Substitutions in a nanobody against ribosomal protein uL18

The target was large ribosomal subunit protein uL18 from Acholeplasma laidlawii: MINKKSSNETRQKRHLRIRKHVIGTPDRPRLNVFRSNTAIYVQIINDETHNTLTSANTKELKVGANIEGAAALGKAVAEQALKLGITKVVFDRGGYLYHGRIKALADAARAAGLEF

The starting nanobody, numbered sequentially along its chain, was: QVQLQESGGGLVQAGGSLRLSCAASGRTDSTYVYGWFRQAPGKEREFVATIRSSGTFTYYTDSVKGRFTISRDNAKNTVYLQMNSLKPDDTAVYYCAAKVRPGRPVEEVNAYNYWGQGTQVTVSS

Folding the sequences together gives this model.
Amino acid sequence: MINKKSSNETRQKRHLRIRKHVIGTPDRPRLNVFRSNTAIYVQIINDETHNTLTSANTKELKVGANIEGAAALGKAVAEQALKLGITKVVFDRGGYLYHGRIKALADAARAAGLEF
Amino acid sequence: QVQLQESGGGLVQAGGSLRLSCAASGRTDSTYVYGWFRQAPGKEREFVATIRSSGTFTYYTDSVKGRFTISRDNAKNTVYLQMNSLKPDDTAVYYCAAKVRPGRPVEEVNAYNYWGQGTQVTVSS
């Protein structure tokens, strides 16, 4: 049996290392990704003010936490961001590997017009 | 600095079409979002449509959806507004705007740094 707490602790340590170099600014806020067992969550964050500028998740969109749902989420958050004049972000993969759902989300956000 | 010049306005019968152009001169970059706004006599300037400089994102006010199309010619650094099925209520001075402040809604007049002089569109019944 895999120790779930140990796996999440490993992800959190990776995320802390990433955060040393991934900092959101007003001109280029941080697009952060988090996965739960049942949903994918994204936020766009101004780290200078510690404010979330916009957010989305697969449950709100009524899509699955799978590749297709991740792509829909990436498109949705990108469109929300663009409506707020946000065209550039720094991508924070949240300590997850850049493939599968995370990659699908990022690819869809880029296709919808976000630069990162 | 960016300068914007609208053209293509005029008088048209209801049901007709017009294509507005907005030529941008000066230095632009990938952060630019372009918008069309309009102002009818006695009314406030209102949002019509927006497009990202890459052309991959567009967004319209509800009253023009399906009738108006915003597009961009990257080679000419020009934004277009194709207006079909025109109605007398579309009569206004149409303004091109460019460069949205990050974190400001693209529908807001005060979100844009640069503005053109406007072009008159008159739709007769």

All structures and binding outcomes here are computed predictions, and none was checked by experiment.

The first candidate, R52H in the nanobody's CDR2, was predicted to bind more tightly than the starting design. Arg52 had formed a salt bridge with target Glu115, hydrogen-bonded to the backbone of Gly113 and lain against Thr87. His52 instead hydrogen-bonded to the backbone of target Leu82 and rested on Leu82, Gly85 and Thr87, where a helix gives way to a loop. The compact ring probably suited this spot well enough to outweigh the lost salt bridge. This design became the parent, the best so far and the base for further substitutions.

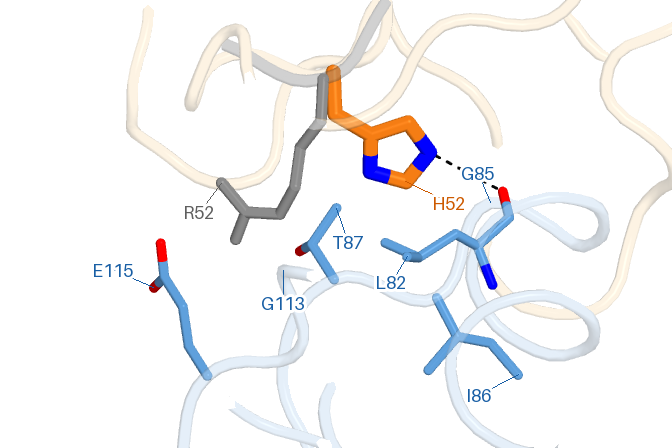
R52H near target Leu82, Thr87 and Glu115, with the old side chain gray, the new one orange and target residues blue. Each close-up shows one of several predicted models, with close polar atoms joined by dashes; only those that persist from model to model count as bonds in the text.

Pairing H52W with P102H in CDR3 scored far below the parent. No reliable binding arrangement emerged. His52 had been closely engaged, whereas Pro102 only grazed the target around Asp27 and Gly85. Tryptophan may have been too bulky, but either substitution could have been responsible.

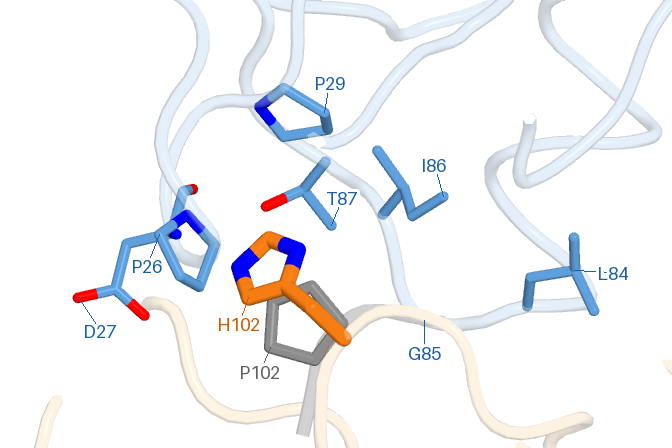
P102H beside target Pro26, Asp27, Gly85 and Ile86.

G103R, in CDR3, was expected to hurt binding badly. Gly103 had made a backbone-to-backbone hydrogen bond with target Leu84, and with arginine the complex could not be modelled with confidence. Glycine allows close approach and unusual backbone angles, and the loop may have needed either.

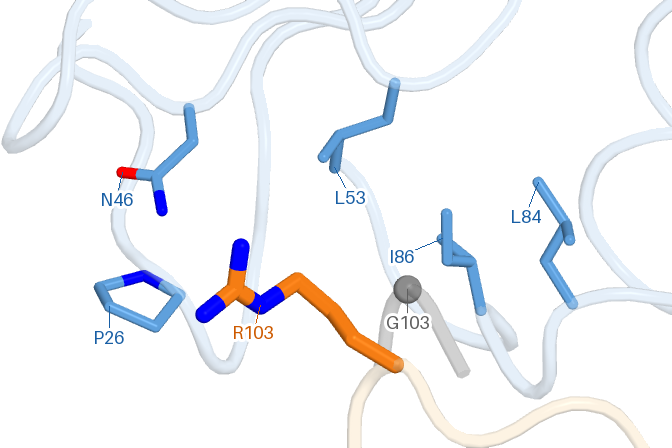
G103R near target Pro26, Leu84 and Ile86.

With P102R and V106Q, both in CDR3, predicted binding was much weaker. Val106 had lain against target Lys83 and shared a backbone hydrogen bond with it. The candidate had no dependable pose, so the cost of a polar residue there could not be separated from that of a charge at 102.

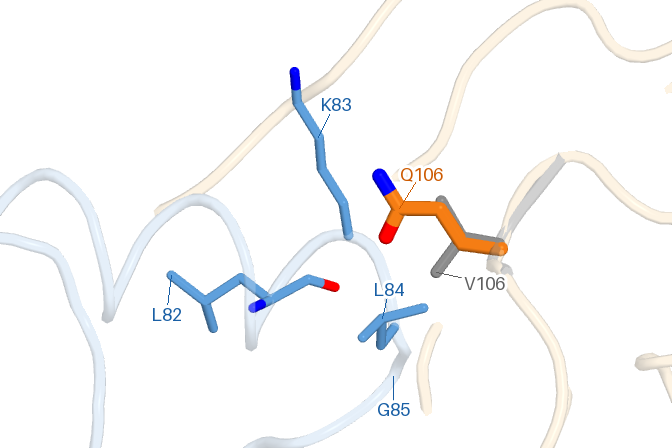
V106Q, overlaid on the parent's pose, by target Lys83 and Leu84.

S30H, in CDR1, scored far below the parent. Ser30 had hydrogen-bonded to target Lys88, and the histidine version found no convincing placement on the target.

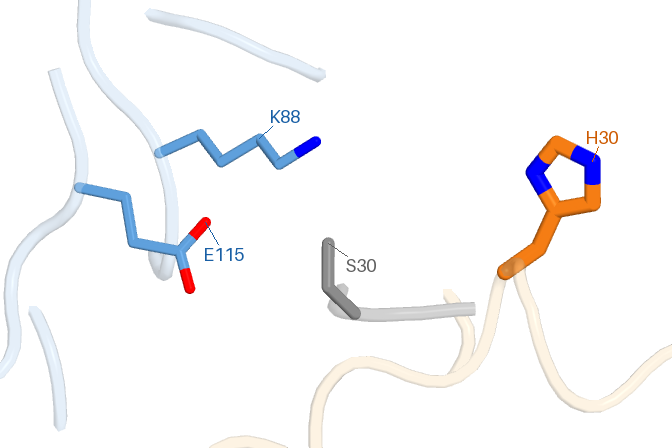
S30H, overlaid on the parent's pose, near target Lys88 and Glu115.

S30R at the same site was predicted to bind much more weakly, also without a trustworthy pose. Repulsion from target Lys88 was conceivable for arginine, but would hardly explain the mostly neutral histidine. A preference for a small side chain would fit both results.

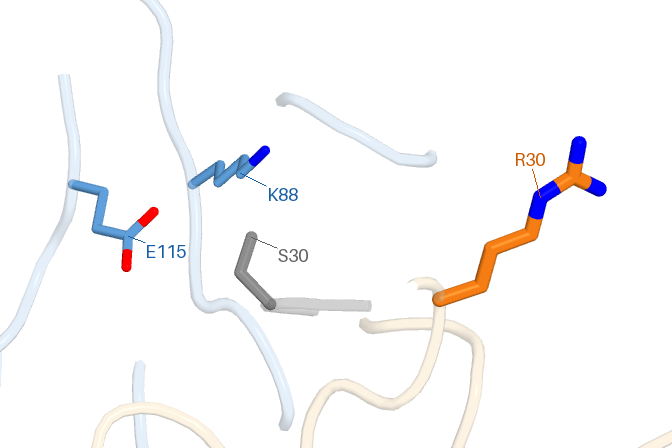
S30R, overlaid on the parent's pose, near target Lys88 and Glu115.

The CDR3 pair K99M and V106I was expected to help. Lys99 had made no lasting contact, and Met99 only brushed target Leu84 and Gly85. Ile106 retained valine's contacts with target Lys83, including the backbone bond, and also reached Leu84. Target Gly85 now met the nanobody's Pro102 instead of Val100. Extra nonpolar contact at the helix end was a plausible reason, though neither substitution was tested alone. Both were carried forward in the new parent.

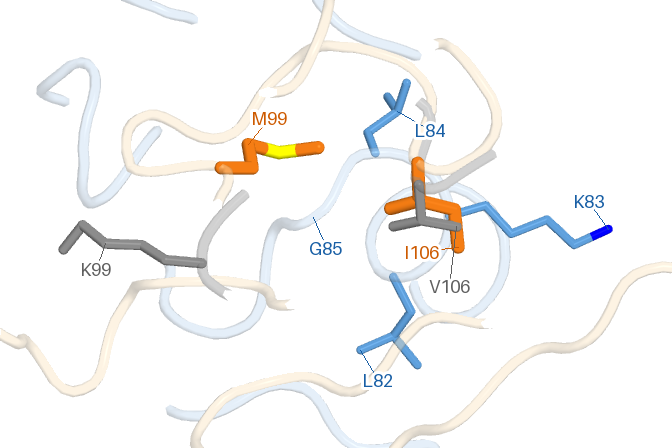
V106I and K99M around target Lys83, Leu84 and Gly85.

F57L, in CDR2, scored below this parent. Phe57 had rested on target Leu82, and leucine kept that contact while adding Gly113. Elsewhere, the nanobody's Thr31 gained target Lys88 and its Pro102 lost target Pro26. These exchanges did not clearly explain the decline, although the broad aromatic ring may have covered Leu82 better.

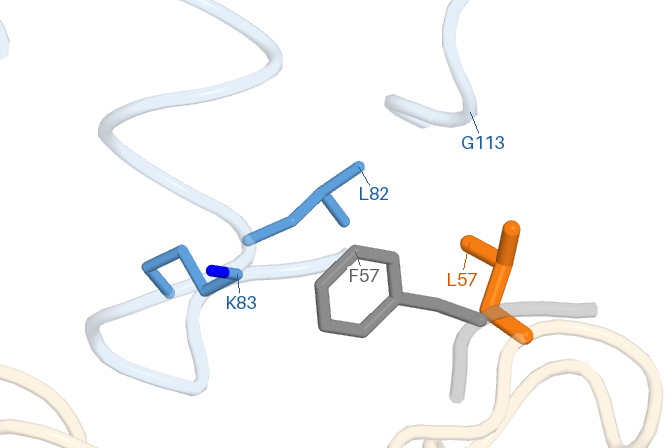
F57L beside target Leu82, Lys83 and Gly113.

Combining H52F and Y59A in CDR2 was predicted to weaken binding greatly, and left no credible pose. In the parent, His52 hydrogen-bonded to target Thr87 as well as the Leu82 backbone, and Tyr59 lay against target Lys83. Phenylalanine cannot form those bonds and alanine has little surface to offer, so either loss might have mattered.

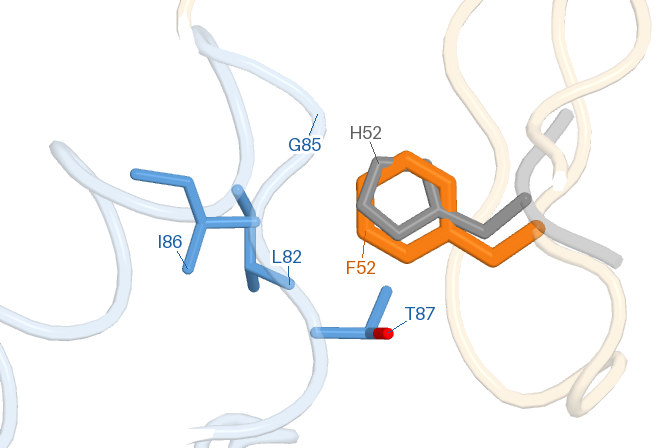
H52F among target Leu82, Gly85, Ile86 and Thr87.

I106T alone was expected to hurt severely. Ile106 had covered target Lys83 and Leu84, and with threonine the nanobody no longer docked with confidence. Threonine closely resembles the earlier valine in shape but carries a hydroxyl in place of a methyl, which suggested that this position needed a nonpolar side chain.

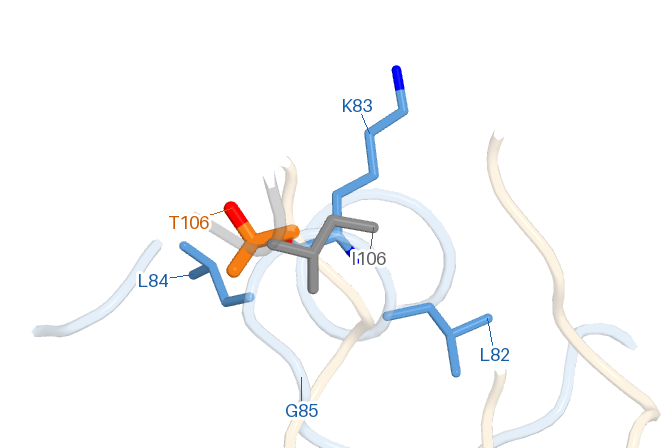
I106T, overlaid on the parent's pose, by target Lys83 and Leu84.

The candidate carrying G103Y scored far below the parent. Tyr103 hydrogen-bonded to the backbones of target Pro26 and Asp27 and touched Pro26, Leu84, Gly85 and Ile86, while the nanobody's Arg101 gained a salt bridge with Asp27. However, the backbone bond to target Leu84 disappeared, and the nanobody's Pro102 lost its hold on Pro26, Asp27 and Gly85. The ring apparently displaced the loop, and the new contacts did not compensate.

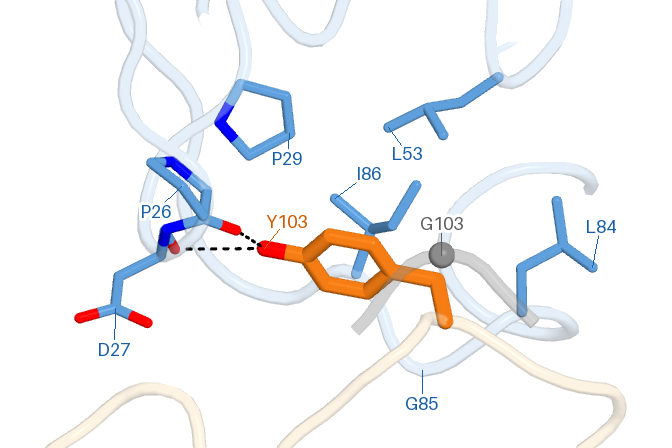
G103Y among target Pro26, Asp27, Leu84 and Ile86.

Together, P105E and I106L in CDR3 were predicted to bind much more weakly. Pro105 had sat on target Leu84, which glutamate scarcely reached. Leu106 preserved the contacts with target Lys83 but also lost Leu84, and the nanobody's Pro102 parted from target Asp27. Uncovering Leu84 was a likely cost, to which both substitutions could have contributed.

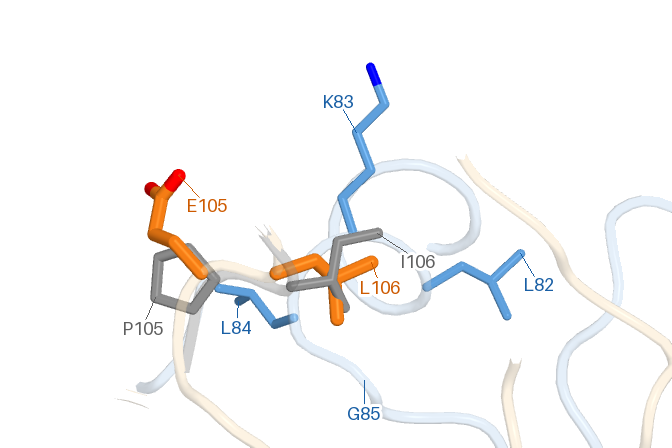
I106L and P105E beside target Lys83 and Leu84.

P102I scored above the parent. Proline had touched target Pro26, Asp27, Gly85 and Ile86, and isoleucine kept all but Pro26. The nanobody's Ser30 also lost its hydrogen bond to target Lys88, so that bond seemed dispensable. The contacts did not account for the gain, though isoleucine may have fitted more snugly or relaxed the loop. This candidate became the parent.

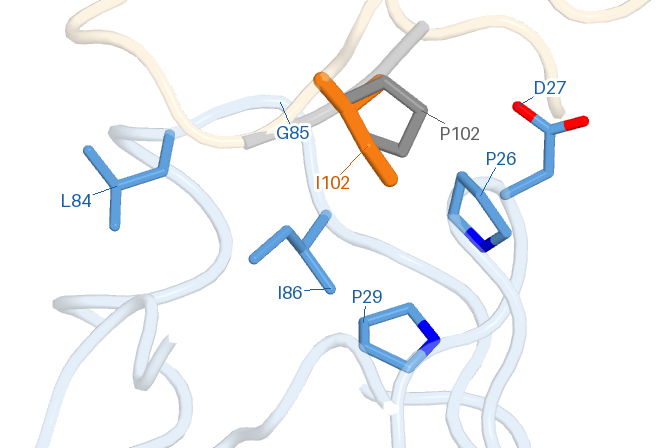
P102I near target Asp27, Gly85 and Ile86.

G103I with I106Y was expected to hurt considerably. Gly103 and Ile106 had supplied backbone bonds to target Leu84 and Lys83 respectively, and enlarging both residues left no reliable model of the complex. This matched the earlier results at 103 but revealed little about tyrosine at 106.

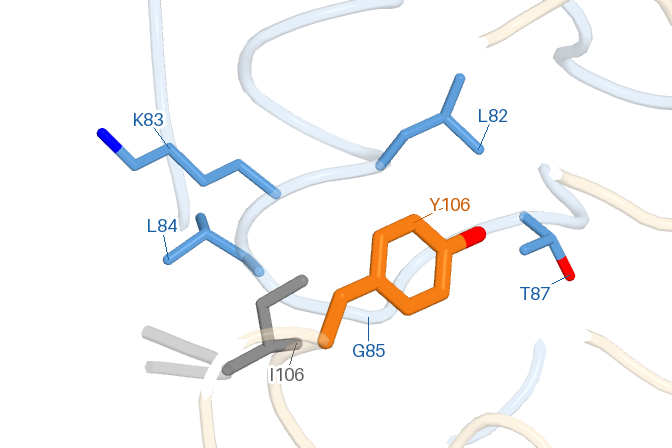
I106Y beside target Leu82, Lys83 and Leu84.

For M99W with I106E, binding was predicted to be far weaker, and the pose was uncertain. Met99 had only skimmed target Leu84, while Ile106 lay on both Lys83 and Leu84. A glutamate near a lysine can look attractive, but it would have replaced a nonpolar contact with a charge. Crowding by tryptophan was also possible.

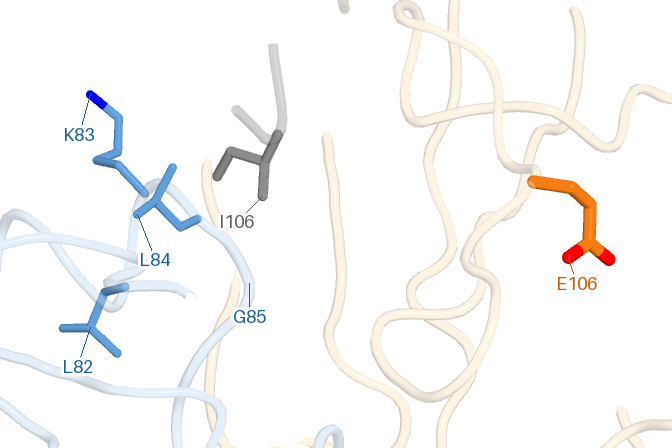
I106E, overlaid on the parent's pose, by target Lys83 and Leu84.

H52R, restoring the starting residue, scored far below the parent. His52 had held its hydrogen bonds to target Leu82 and Thr87 and nestled against Gly85 and Ile86. Arginine now gave no convincing pose, although it had docked in the starting design. The intervening CDR3 substitutions may have made the interface more dependent on histidine.

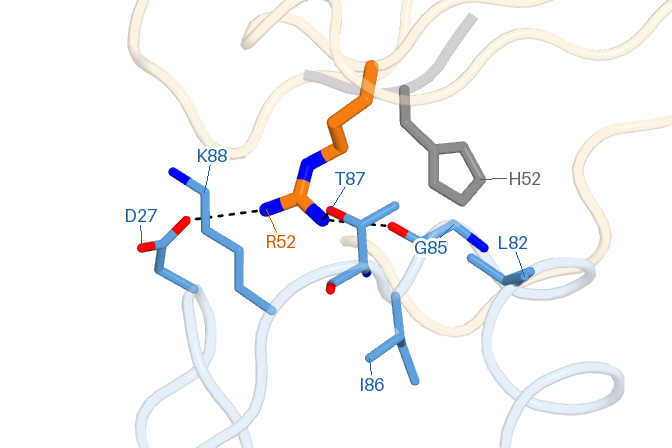
H52R near target Leu82, Gly85, Ile86 and Thr87.

The best design overall carried R52H, K99M, P102I and V106I. It was predicted to bind much more tightly than the starting nanobody, with moderate confidence in the modelled interface.

Its sequence was: QVQLQESGGGLVQAGGSLRLSCAASGRTDSTYVYGWFRQAPGKEREFVATIHSSGTFTYYTDSVKGRFTISRDNAKNTVYLQMNSLKPDDTAVYYCAAMVRIGRPIEEVNAYNYWGQGTQVTVSS

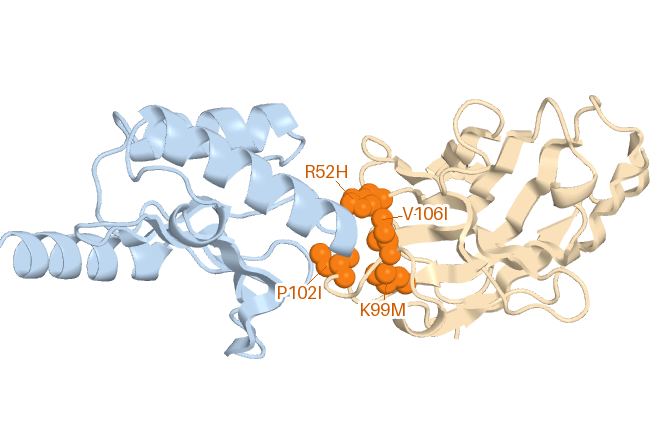
The whole final complex, with the target pale blue, the nanobody pale orange and side chains differing from the start as orange spheres.

The predictions favored a binder that gripped the target's helix end and following loop, from Leu82 to Thr87, and reached across to Asp27. In CDR2, that meant histidine at 52 to hydrogen-bond with target Leu82 and Thr87, and phenylalanine rather than leucine at 57 over Leu82. The nanobody's Tyr59 met target Lys83 and its Thr56 hydrogen-bonded to target Glu115, though neither was tested alone.

In CDR3, the predictions favored glycine at 103 and a branched, nonpolar residue such as isoleucine at 106, with their backbones bonded to target Leu84 and Lys83. Isoleucine was preferred to proline at 102, against target Asp27, Gly85 and Ile86. The nanobody's Pro105 helped cover target Leu84, and its Met99 was supported only in combination with Ile106. The models argued against large side chains at binder positions 30 and 103, polar ones at 106 and arginine at 52, and against trading the backbone bond with target Leu84 for additional side-chain contacts.